# Nanobody variants against an AbiEi antitoxin domain protein

The target was an AbiEi antitoxin C-terminal domain-containing protein from Gemmatimonadota. Its site combined a helical patch with neighbouring loops, mixing acidic and hydrophobic side chains.

Target sequence: MARSIPPSLAALVEHLELERKPTVTLEEISRIAEEQGLKTPGRIVAHRLARLGWLLRTPVRGAWEFAPADRAGAIPDADPLLPLKALLSASREDLPAALALGSALWIQDLAERSPDRGEVALPYGIPIPPALRREYRVLRHTAHLDPAHVGGLPVQRPATVLVHLATRPTAVRSWSSVLDCLEALTQLSSYDEIATELRGRPKSVHVRLAYLTSGVEPELSSRLGIEPAGKVWFGPRRTLRRHDSTWNVADTVLPYHPSEVRRRP

Starting nanobody: ELQLVESGGGLVQAGGSLTVSCAASGRTLKYLIMGWSRQAPGKERELVAVIKQRRRTSYADTVKGRFTISRDNAKNTLYLQMNSLKPEDTAMYYCAAAKNYDDEPSYWGQGTQVTVSG

Every structure and binding outcome here came from prediction, with nothing tested experimentally. Numbering is sequential along each chain and follows no antibody scheme.

In the starting model, CDR1 placed Y31 against the target's helical E183, A184, Q187 and L188. CDR2 met the target loop from D109 to E112, while CDR3 reached target Q108 and the stretch from A148 to G152.

## Trial 1: Y31F+Q53V

Y31F+Q53V improved the modelled interface, and this variant became the current lead. F31 gave up tyrosine's hydrogen bond to target E183 but kept its ring against the same helical patch. In CDR2, glutamine had rested on target L110, whereas valine only grazed D109 and L110. Binder K30 gained a hydrogen bond to the target's R264 backbone, and binder D102 lost some contacts. Neither edit was isolated here.

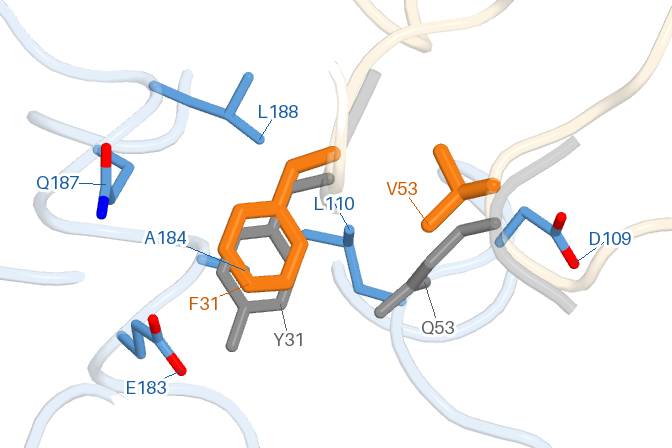
Y31F+Q53V, with old side chains in gray, new ones in orange, and target D109, L110, E183, A184, Q187 and L188 in blue. Here and below, any dashes link polar atoms that lie close in one sampled model; only those that persist from model to model count as bonds in the text.

## Trial 2: K30R+N100G

K30R+N100G left predicted binding essentially unchanged and was not kept. In CDR1, arginine preserved lysine's salt bridge to target E183 and hydrogen bond to the R264 backbone, but sat near R264's like charge. In CDR3, glycine surrendered asparagine's hydrogen bond to target Q108 and its packing there. New CDR2 contacts with target D109 may have compensated.

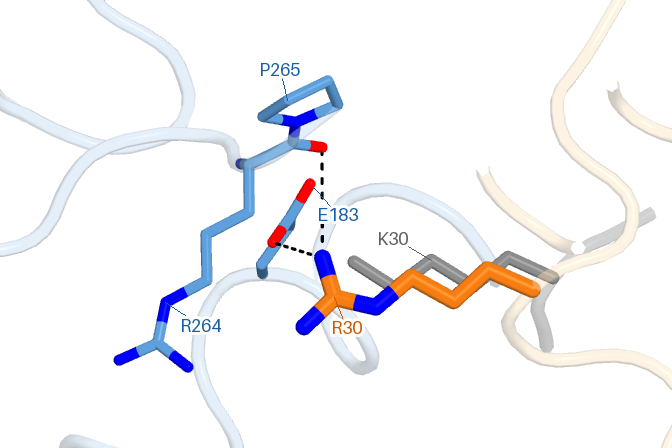
K30R beside target E183, R264 and P265.

## Trial 3: F31R+D103Y

F31R+D103Y was predicted to be severely damaging. The nanobody could no longer be placed reliably, so there were no new contacts to read. Binder D103 had only skimmed target H149 and G151, which made losing the well-packed F31 ring the likelier cause, although the edits were not separated.

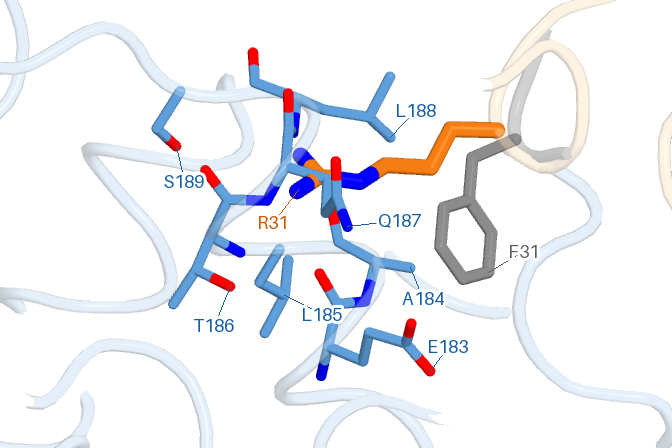
F31R, with the variant laid onto the earlier design's pose, beside target residues E183 to S189.

## Trial 4: V53L

V53L reduced predicted binding. Leucine, like valine, made only glancing contact with target D109 and L110, and binder K99 even gained packing against target L188. The contacts did not explain the loss.

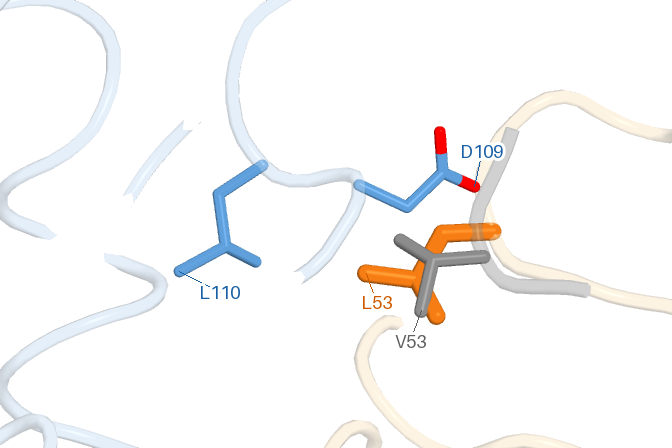
V53L next to target D109 and L110.

## Trial 5: N100H+Y101N+D103S

With N100H+Y101N+D103S in CDR3, the modelled interface deteriorated. Histidine still hydrogen-bonded to target Q108 and reached further, to P158 and L188. However, binder Y101 had lain against target Q108, A148 and P158, and asparagine offered only a hydrogen bond to Q108. Binder S103 made no lasting contact. The missing aromatic surface plausibly outweighed anything histidine added.

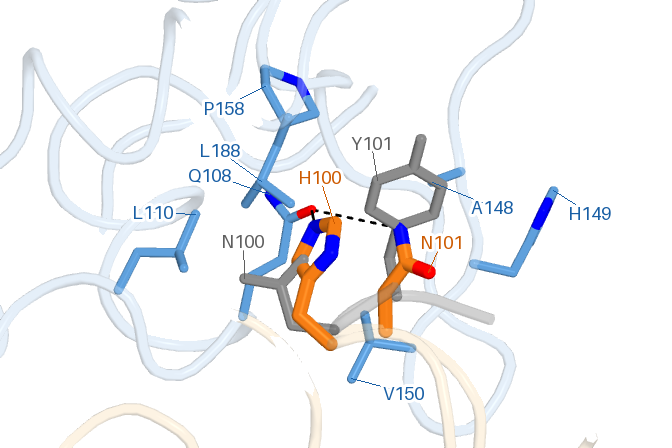
N100H+Y101N among target residues including Q108, A148, P158 and L188.

## Trial 6: F31M

F31M was predicted to weaken binding sharply. Phenylalanine had covered the target's helical patch, and with methionine the complex had no dependable arrangement. Hydrophobicity alone was apparently insufficient, perhaps because a flexible chain cannot reproduce a flat, rigid ring.

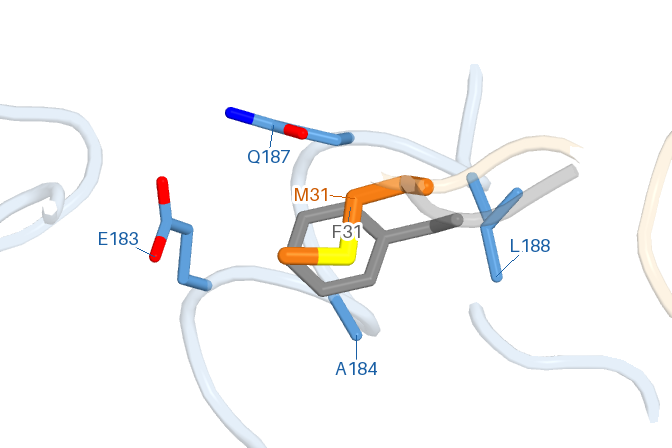
F31M at target E183, A184, Q187 and L188.

## Trial 7: N100T

N100T was predicted to be advantageous and joined the current lead. Asparagine had hydrogen-bonded to the target's Q108 backbone and leaned on Q108 and L110. Threonine also bonded to Q108, but traded L110 for L188. Around it, binder K99 and Y101 engaged target L188, and binder V53 settled against target L110. The compact, branched side chain may have seated both loops better.

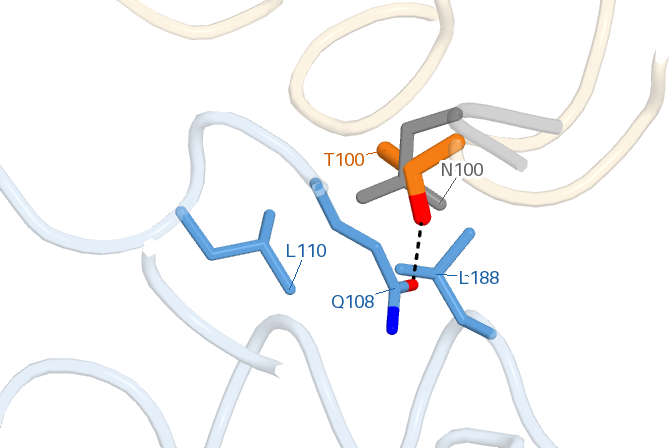
N100T with target Q108, L110 and L188.

## Trial 8: K30N+R56K+T100N

Predicted binding fell steeply with K30N+R56K+T100N. Binder K30 had formed a salt bridge with target E183, and R56 in CDR2 another with target D109. Neither replacement held a contact, even though lysine retained the charge at 56. Asparagine at 100 lost threonine's hydrogen bond and packing. All three CDRs lost contacts together, which probably explained the size of the drop.

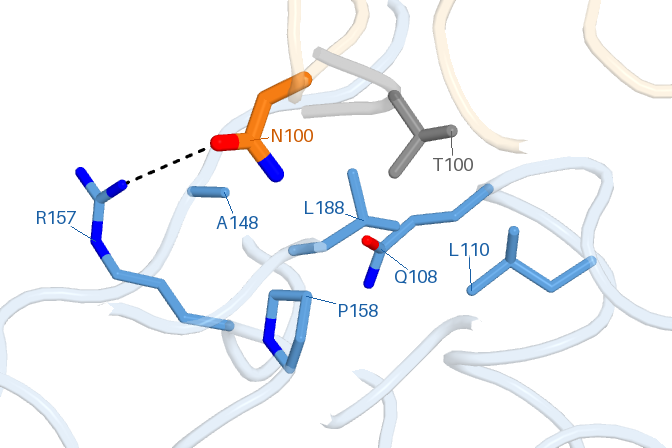
T100N near target residues including Q108, A148, R157 and L188.

## Trial 9: V53Q+E104D

V53Q+E104D was predicted to weaken binding. Glutamine lay against target D109 and L110, but the hydrogen bond from the V53 backbone to target D109 disappeared. Position 104 in CDR3 had no persistent contact with either side chain, so suspicion fell mainly on V53Q.

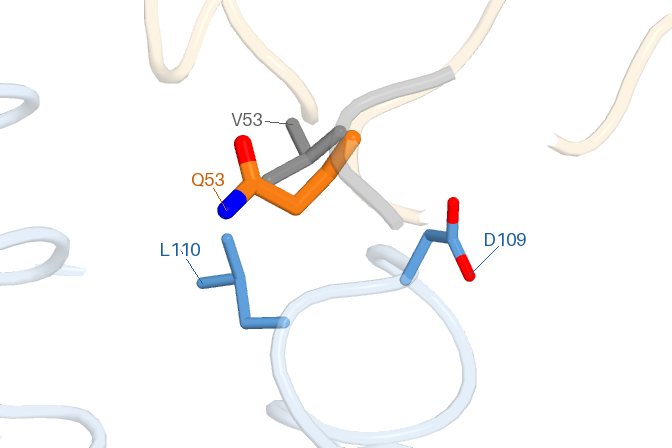
V53Q beside target D109 and L110.

## Trial 10: V53L+T100N+Y101F

The modelled interface deteriorated badly with V53L+T100N+Y101F, and no trustworthy pose emerged. Leucine at 53 and asparagine at 100 had each already fared worse than the residues they replaced. Phenylalanine also lacked the hydroxyl that presumably linked binder Y101 to the target's L188 backbone, but its share of the loss remained unknown.

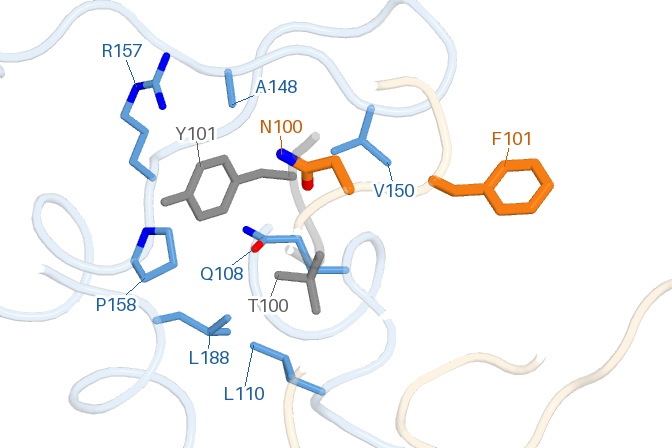
T100N+Y101F, with the variant laid onto the earlier design's pose, near target Q108, A148, P158 and L188.

## Trial 11: F31N

F31N was predicted to be damaging. Asparagine stayed against target A184 and hydrogen-bonded to Q187, but lost the ring's reach to E183 and L188. A polar bond seemed a poor exchange for broad packing. The penalty was milder than with methionine, again suggesting that hydrophobicity alone did not govern this position.

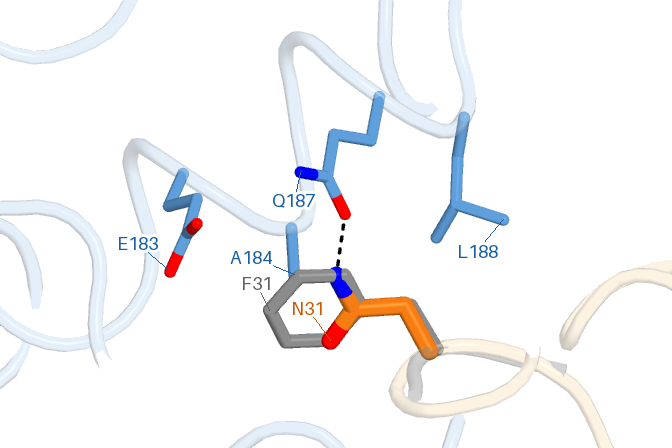
F31N facing target E183, A184, Q187 and L188.

## Trial 12: V53Q

On its own, V53Q reduced predicted binding. Contact with target L110 survived, but the backbones of binder residues 53 and 54 lost their hydrogen bonds to target D109, and binder T100 left target L188. Taken with the leucine result, this suggested that short, beta-branched valine positioned CDR2 better than longer side chains did.

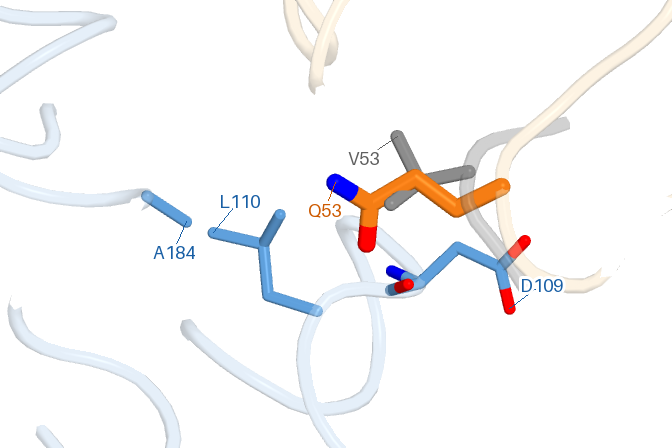
V53Q with target D109, L110 and A184.

## Trial 13: K30D+F31Y+T100S

K30D+F31Y+T100S made the modelled interface worse. Aspartate lost lysine's links to target E183 and R264, as might be expected of an acid near a glutamate. Tyrosine kept the ring packing and restored its hydrogen bond to target E183, without rescuing the combination. Serine still bonded to target Q108 but rested on L110 instead of L188.

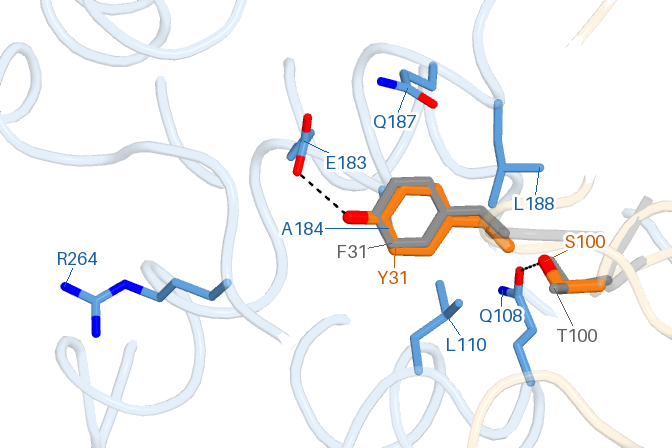
F31Y+T100S among target residues including Q108, L110, E183 and L188.

## Trial 14: K52G+K99R+T100G

K52G+K99R+T100G was predicted to be tolerated, leaving the current lead in place. The glycines largely removed contacts from binder K52 to target D109 and from binder T100 to target Q108 and L188. Arginine at 99 replaced lysine's packing with a hydrogen bond to the target's L188 backbone and a salt bridge to E193. The pose shifted and CDR2 gained hydrogen bonds, so gains and losses apparently cancelled.

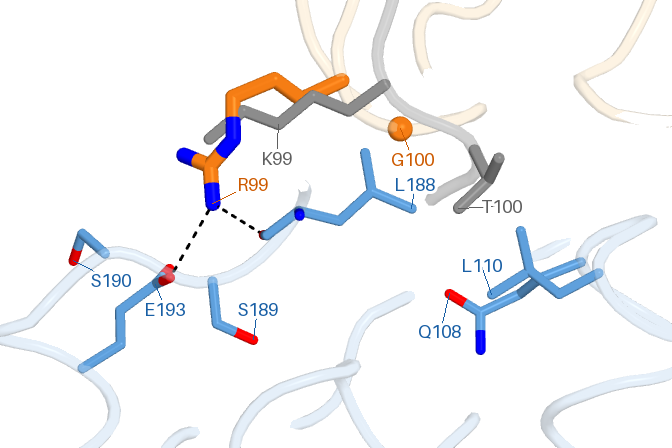
K99R+T100G near target residues including Q108, L188 and E193.

## Trial 15: K52R+T100I+E104D

K52R+T100I+E104D was predicted to strengthen binding, and all three edits entered the current lead. The nanobody shifted on the target. Where lysine had rested on target D109, R52 lay against target L56, hydrogen-bonded to the R57 backbone and formed a salt bridge with E65, a combination suited to arginine's long reach and multiple donors. Isoleucine gave up threonine's hydrogen bond and packed against target Q108 and hydrophobic V150. Previously unengaged, position 104 now bonded to target R57 through its backbone.

Binder I33 also gained contact with target P59, while binder R56 lost its salt bridge to target D109 and binder V53 its packing against target L110. No single edit could be credited for the improvement.

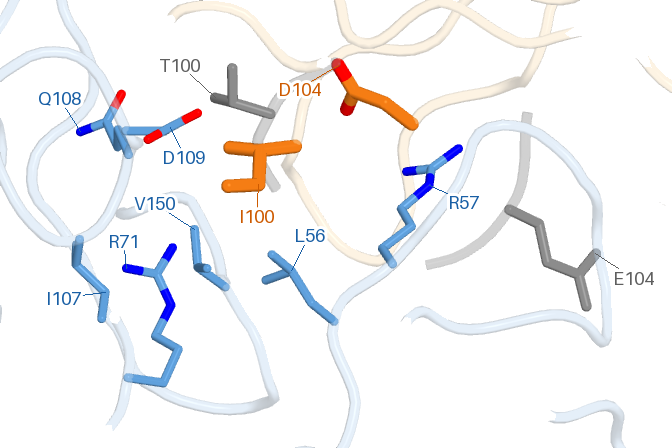
T100I+E104D, with the old binder laid onto the new pose, near target residues including R57, Q108 and V150.

## Trial 16: K30I+I33V

K30I+I33V greatly reduced predicted binding, and the nanobody's placement became uncertain. Isoleucine could not supply lysine's salt bridge to target E183 or its side-chain hydrogen bonding, while valine shortened the CDR1 residue that had met target P59. Either loss could have contributed.

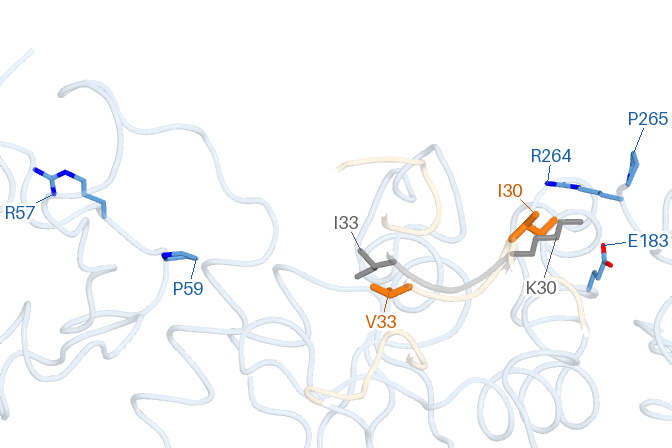
K30I+I33V with target R57, P59, E183, R264 and P265.

## The final design: Y31F+K52R+Q53V+N100I+E104D

The best design came from trial 15, with a confidently modelled interface and predicted binding far better than that of the start.

Final nanobody: ELQLVESGGGLVQAGGSLTVSCAASGRTLKFLIMGWSRQAPGKERELVAVIRVRRRTSYADTVKGRFTISRDNAKNTLYLQMNSLKPEDTAMYYCAAAKIYDDDPSYWGQGTQVTVSG

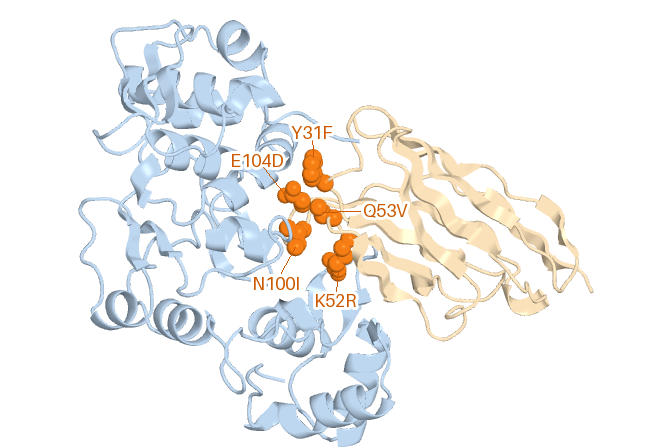
The whole final complex, with the target in pale blue, the binder in pale orange and side chains that differ from the start as orange spheres.

## What this target wants from a binder

In CDR1, the predictions favored an aromatic ring at 31 against the target's helical patch and a positive residue at 30 beside target E183. Every variant lacking that charge fared worse, although each carried other edits.

In CDR2, they favored compact valine at 53, at least in the earlier pose, and arginines facing the target's acids. In the final model, binder R52 paired with target E65, R54 with target E112, and R56 with target E65 and D70.

In CDR3, the favored designs had beta-branched threonine or isoleucine at 100 beside target Q108, though glycine was tolerated in combinations. Binder Y101 covered target A148, V150 and P158, and binder D102 hydrogen-bonded to the neighbouring target backbone. The binder's framework residues L47 and W108 added hydrophobic contact around target V60, but were never varied.

The predictions argued against a non-aromatic residue at 31, leucine or glutamine at 53 and, less certainly, a neutral or acidic residue at 30 or any replacement of R56 or Y101.